# Substitutions in a minibinder against a Bacteroidales ASCH domain-containing protein

The target is an ASCH domain-containing protein from Bacteroidales.

Target sequence: MEKLVTIIDQLPLASRPYTAQDGTQKVFNSRGFILSDGIDEFYAEMTGDMAVAAGEYDTGVWHKVQGYMRQRSFQDKNGVTRYENQIFITKLI

Starting binder sequence: GRRSIFNLNFDPENITDEDAERIIAFLRTMHEVNGGKFDFDDLAFIAREPLGVKDEALVKRYAKAAL

Backbone model:
């Protein structure tokens, strides 16, 4: 998917260290964004090297976001169906 | 609050077949979004820590299935 957005909030880089089976130290990186299309606000995340390399984006201009959108549904403990949208950023221009 | 992409809303003590399929699909998406650069250890970590899969045999199974 591709969408024009403004950036409401750009969250700090989250770095989660872990040890590989061979003893090598690795880091999982992610960075969240609160985006708006002028009508709705939504949360999206980028991960990996893109999240590390991302600079601070200008919140005063429109950007183009490319990514995957996945809607999922589940039933809570009371049997109520709930829906969540998950957005994975592949490019933020 | 934030709606984390890692919240798949499954019970770690009772992972159903539908939950397992959602976990594997999520790990495949993470692999693809990272340009195929994640290895087994990366996918196992994602399953174990941010997704919250506690059974190590399942962590390894899901990571392998997504790789």
């Amino acid at each position: 998917m591709e969408k024009l957005v403004t950036i409401i909030d750009q969250l700090p880089l989250a770095s989660r260290p872990y040890t590989a089976q061979d003893g090598t130290q690795k880091v999982f990186n992610s960075r969240g964004f609160i985006l708006s299309d002028g009508i709705d606000e939504f949360y999206a995340e980028m991960t990996g090297d893109m999240a590390v390399a991302a600079g601070e984006y200008d919140t005063g201009v429109w950007h183009k976001v490319q990514g995957y959108m996945r809607q999922r549904s589940f039933q809570d403990k009371n049997g109520v169906t709930r829906y969540e949208n998950q957005i994975f950023i592949t490019k933020l221009i | 609050g934030r709606r984390s992409i890692f919240n798949l809303n499954f019970d770690p003590e009772n992972i159903t077949d539908e939950d397992a399929e959602r976990i594997i699909a999520f790990l495949r998406t993470m692999h693809e979004v990272n340009g195929g650069k994640f290895d087994f250890d990366d996918l196992a970590f994602i399953a174990r820590e941010p997704l919250g899969v506690k059974d190590e045999a399942l962590v390894k199974r899901y990571a392998k299935a997504a790789l």

All structures and binding outcomes here are computed predictions, not experimental measurements.

## I46A

The first candidate shortens I46, in helix 2 of the binder. Its contacts are unknown because the starting design cannot be placed reliably on the target. The substitution is predicted to weaken binding and is dropped. Placement remains uncertain, so no contact explains why.

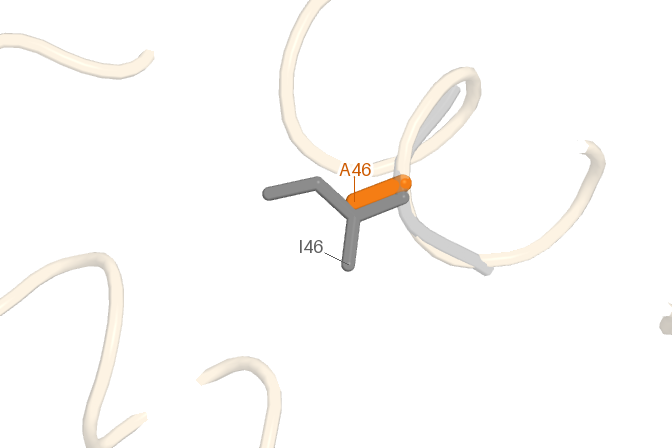
I46A, with the old binder overlaid on the new pose (old side chain gray, new orange); target residues, blue elsewhere, are too distant to appear. Each close-up shows one of several predicted models, with close polar atoms joined by dashes; some don't hold up in repeat predictions, and the text doesn't count them.

## I5A/F6A/V33S

Binder loop residues I5 and F6 and helix 1 residue V33, all without known partners, become smaller. Predicted affinity is about unchanged, and the starting design remains the incumbent. A5 finds no lasting partner, A6 grazes target M1, Y68 and M69, and S33 rests on target T90.

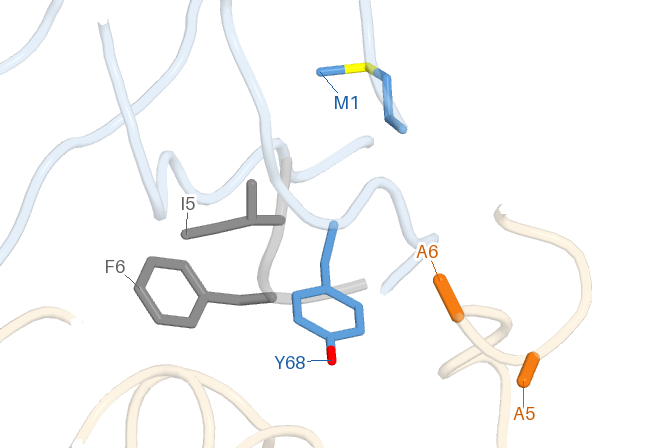
I5A/F6A near target M1 and Y68, with the old binder overlaid on the new pose.

## R3P

Proline replaces R3, a binder loop residue whose contacts are likewise unknown. The modelled interface improves, and this candidate becomes the incumbent. The binder now has a defined pose, with P3 against target Y43 and E84. Proline may help by stiffening the loop while offering a compact nonpolar surface.

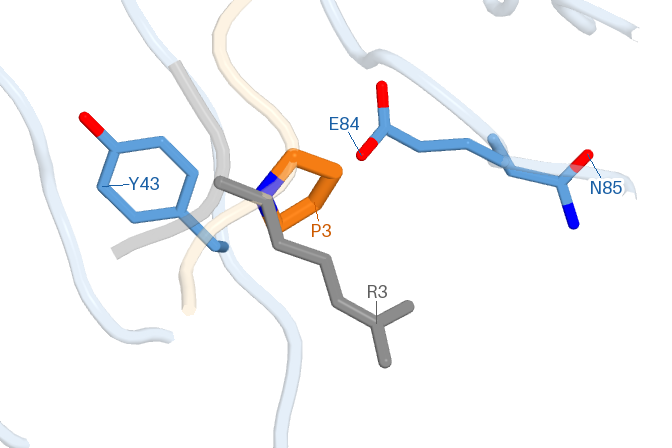
R3P beside target Y43, E84 and N85.

## L8K/D39E/D41E

Binder L8, which skims target R70 and R72, becomes lysine. Two aspartates lengthen: D39, salt-bridged to target K26, and D41, hydrogen-bonded to the target Q21 backbone. Predicted affinity falls sharply, and no reliable pose remains. Lysine may repel the arginines, or the glutamates may overshoot their partners.

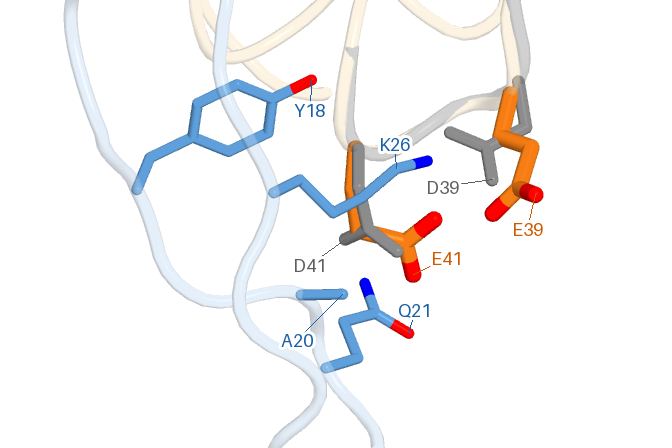
D39E/D41E overlaid on the earlier pose, with target Y18, A20, Q21 and K26.

## F6L/V33L/F45L

Leucine replaces three binder residues: F6, on target F28; V33, on target Y68, F88 and T90; and F45, on target R16, Y18 and F28. The candidate greatly underperforms in silico. Its placement is uncertain, but losing both rings around target F28 is one plausible cause.

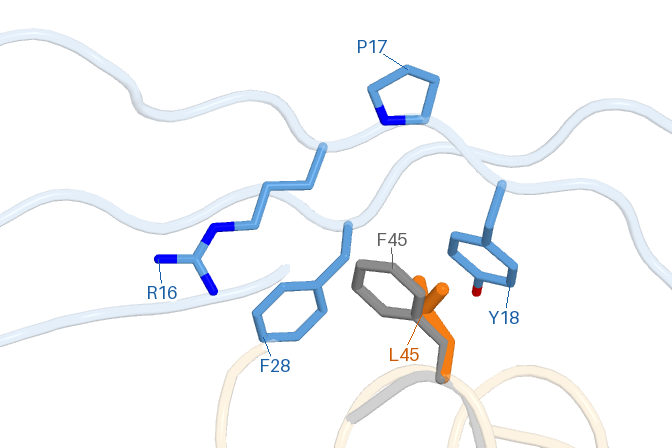
F45L overlaid on the earlier pose, with target R16, Y18 and F28.

## I5A

Alanine replaces binder I5, whose backbone hydrogen-bonds to target E45 and R70 while its side chain lies against E45 and F88. This is expected to reduce affinity. The pose becomes indeterminate, suggesting that isoleucine's bulk helps anchor the loop.

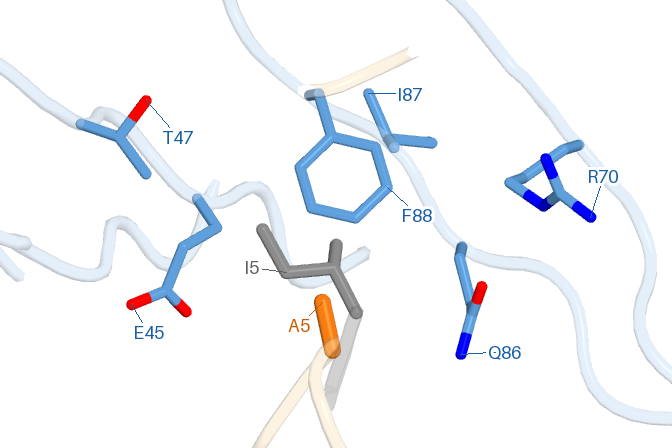
I5A among target E45, R70, Q86 and F88.

## N9D/A25S/M30L

In the binder, N9 touches target F74, A25 has no stable partner, and M30 sits against target F28, T47 and F88. With all three substituted, predicted affinity rises sharply, and they join R3P in the incumbent.

D9 forms a salt bridge with target R82, S25 hydrogen-bonds to target R70 and R72, and L30 keeps methionine's partners. Binder E18 and R22 also gain hydrogen bonds, to target Q75 and R70 respectively. Supplying the target's arginines with oxygen partners probably helps, although no single substitution can be credited.

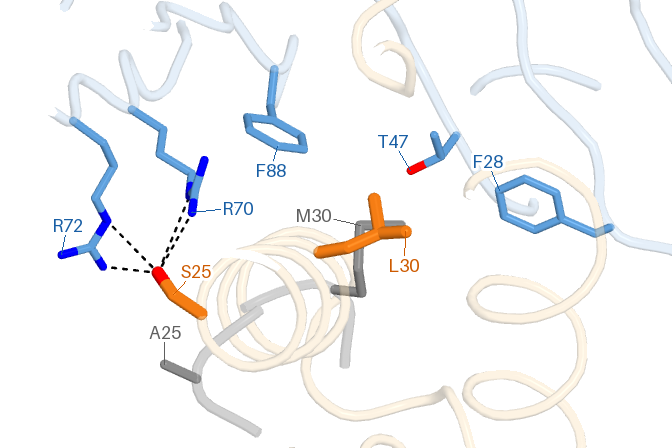
A25S/M30L with target F28, T47, R70, R72 and F88.

## R2W/F26E/F45W

This candidate alters the binder's unengaged R2, charges F26, which lies on target R70, Q86 and F88, and enlarges F45, which meets target R16, Y18 and F28. The modelled interface deteriorates severely, leaving no dependable pose. A carboxylate may be costly to bury beside target F88, and W45 may be too bulky.

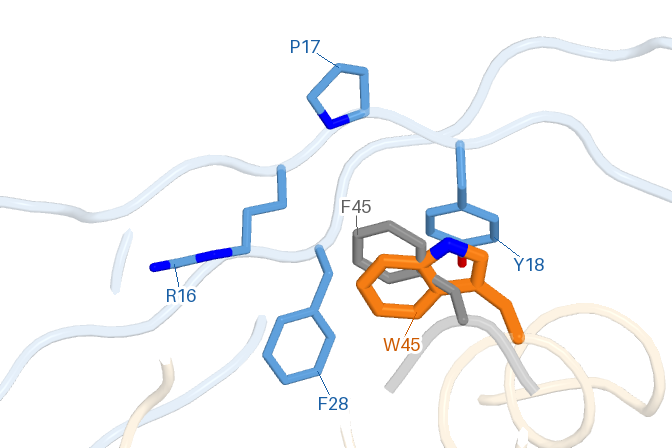
F45W beside target R16, Y18 and F28.

## R28A/H31R/E49D/P50M

Of these four binder positions, only P50 in helix 2 consistently touches the target, at F28. The candidate outperforms the incumbent in silico, and all four substitutions are carried forward.

M50 reaches target R16 as well as F28, while the other three remain unengaged. Binder V33 and F38 gain contact with target T90 and G48 respectively, and binder N34 loses its packing against target T47. Methionine's flexible reach may explain the gain, but indirect effects of the others cannot be excluded.

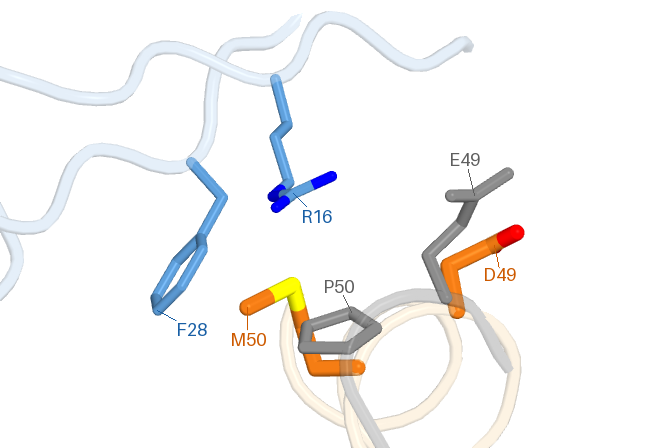
E49D/P50M with target R16 and F28.

## I5L

Binder I5, now nestled against target E45, Q86 and F88, becomes its isomer leucine. Predicted affinity falls. L5 keeps those partners and adds target Y43, but its backbone hydrogen bond to E45 disappears. Isoleucine's branching near the backbone may better suit the loop's conformation.

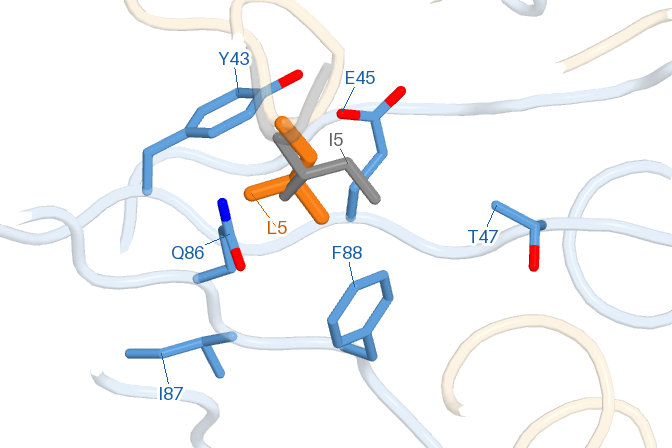
I5L among target Y43, E45, Q86 and F88.

## R2E/I5L/S25A

Here I5L accompanies a charge reversal at the binder's unengaged R2 and removal of the S25 hydroxyl, which bonds to target R70 and R72. Together they are predicted to weaken binding greatly. E2 stays free and L5 retains the backbone bond this time, but A25 only brushes the arginines. Losing serine's hydrogen bonds probably compounds the cost of leucine.

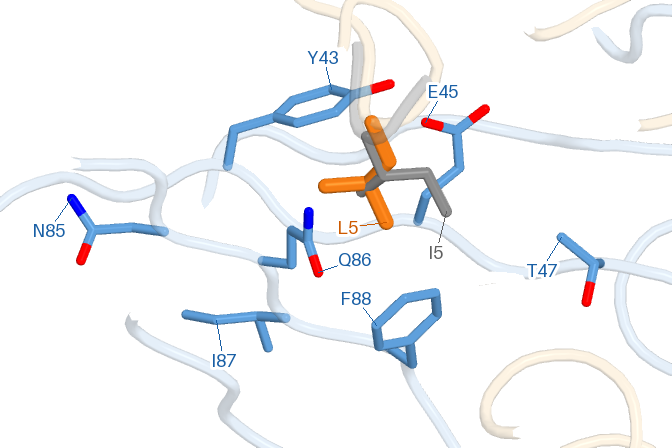
I5L with target Y43, E45, N85, Q86 and F88.

## R22G/F38V/D41Y

Binder R22 touches target F74, salt-bridges to E84 and bonds through its backbone to R70. Binder F38 covers target F28 and G48, and binder D41 hydrogen-bonds to target Q21. Replacing all three is expected to reduce affinity substantially. G22 and V38 disengage, and Y41 touches Q21 without hydrogen bonding, so the penalty may be shared.

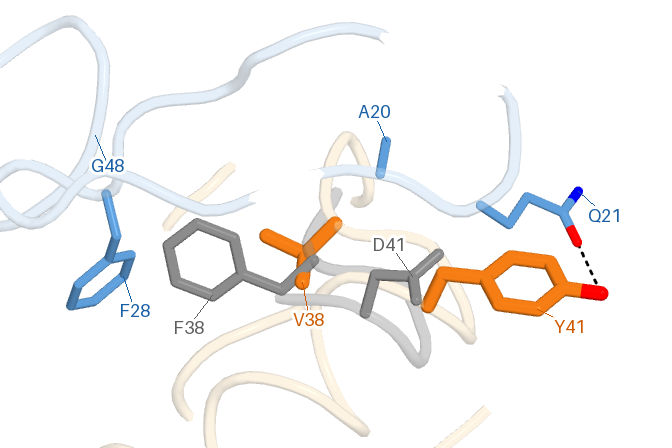
F38V/D41Y with target A20, Q21, F28 and G48.

## F6V/K37N/D39W/D41T

These substitutions remove the binder's F6 ring from target F28 and neutralize binder K37, D39 and D41, the respective partners of target D49, K26 and Q21. Predicted affinity falls steeply. The candidate cannot be positioned reliably, perhaps partly because the salt bridges to D49 and K26 are no longer possible.

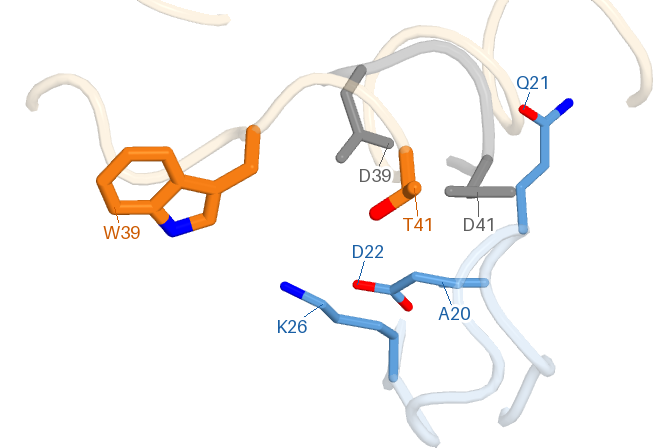
D39W/D41T near target A20, Q21, D22 and K26.

## S25A/L30M/F40Y

Two binder residues revert: S25, bonded to target R70 and R72, and L30, against target F28, T47 and F88. Binder F40, beside target Q21, gains a hydroxyl. In silico, this candidate underperforms by a wide margin. M30 and Y40 keep the same partners, but A25 disengages and binder I5 loses its bond to target E45. The serine is again implicated, though not isolated.

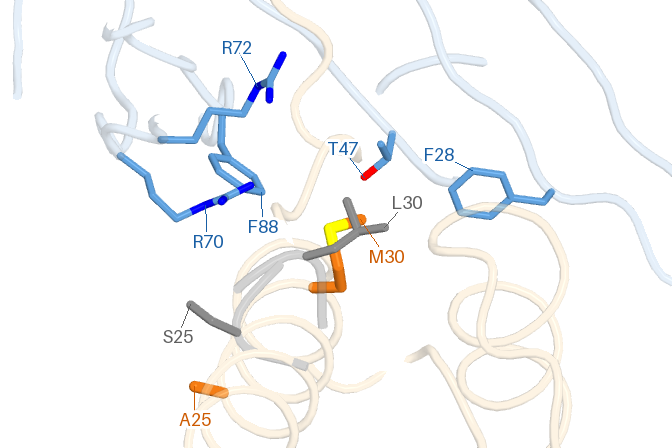
S25A/L30M with target F28, T47, R70, R72 and F88.

## F38Q

Glutamine replaces the binder's loop residue F38, which rests on target F28 and G48. The modelled interface deteriorates. Q38 holds no persistent contact, suggesting that a polar amide is a poor replacement for a ring on this nonpolar patch.

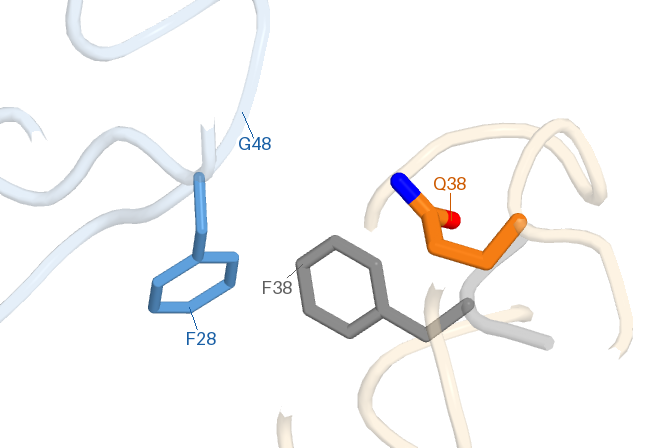
F38Q beside target F28 and G48.

## D9E/E18G/S25E/F26W

Binder D9 pairs with target R82, while helix 1 places E18 on target F74, S25 on target R70 and R72, and F26 on target R70, Q86 and F88. Changing all four is predicted to weaken binding markedly. E25 gains a salt bridge to R70, but E9 loses R82, G18 disengages and W26 retains only F88. The new charge pair apparently cannot offset these losses.

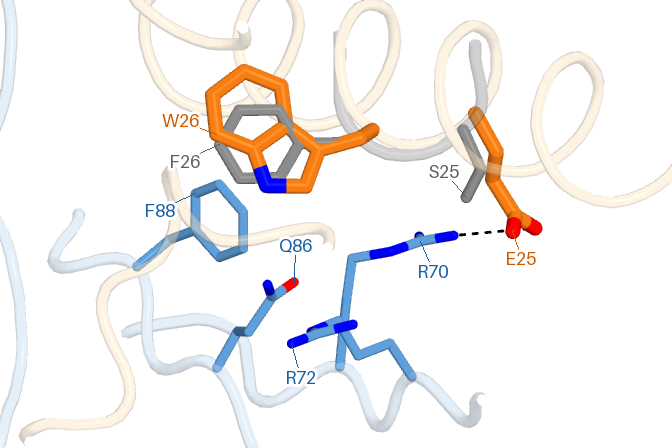
S25E/F26W with target R70, R72, Q86 and F88.

## F6W/R22A/D42N/F45R

This candidate replaces binder F6 and F45, both on target F28; R22, paired with target E84; and D42, bonded to target Y18 and K26. Predicted affinity falls far below the incumbent's, and the pose changes. W6 lies on target F28, S30 and E45, A22 is free, and N42 and R45 hydrogen-bond to target Q21 and T19 respectively. Losing several anchors at once may drive the rearrangement.

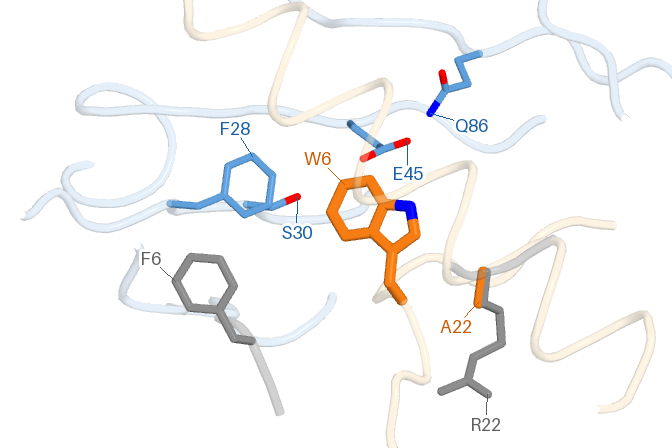
F6W/R22A near target F28, S30, E45 and Q86, with the old binder overlaid on the new pose.

## R3P/N9D/A25S/R28A/M30L/H31R/E49D/P50M

The best design overall carries these substitutions. It far outperforms the starting design in silico, and its interface is predicted with confidence.

Final binder sequence: GRPSIFNLDFDPENITDEDAERIISFLATLREVNGGKFDFDDLAFIARDMLGVKDEALVKRYAKAAL

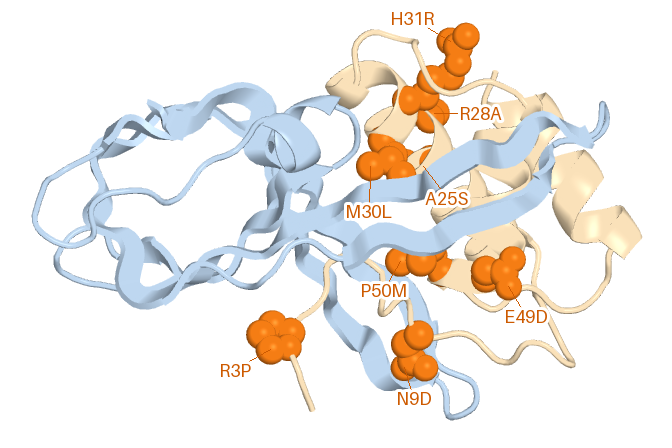
The final complex, with the target pale blue, the binder pale orange and side chains differing from the start as orange spheres.

The predictions favor nonpolar coverage of two target phenylalanines. Target F28 is surrounded by the binder's aromatic F6, F38 and F45 and aliphatic L30, I46 and M50. Target F88 is covered by binder I5, F26, T29, L30 and V33. Single substitutions support proline at binder position 3, isoleucine over alanine or leucine at 5, and phenylalanine over glutamine at 38.

Around this core, the favored binder offers closely matched polar groups, although that evidence comes from combined substitutions. Its short acids D9, D39, D41 and D42 serve the target's R82, K26, Q21 and Y18. Its basic R22 and K37 pair with target E84 and D49, and its small S25 hydroxyl meets target R70 and R72.

The predictions disfavor shrinking, enlarging or charging the interface rings, lengthening or neutralizing those aspartates, and stripping the side chains at binder positions 22 and 25.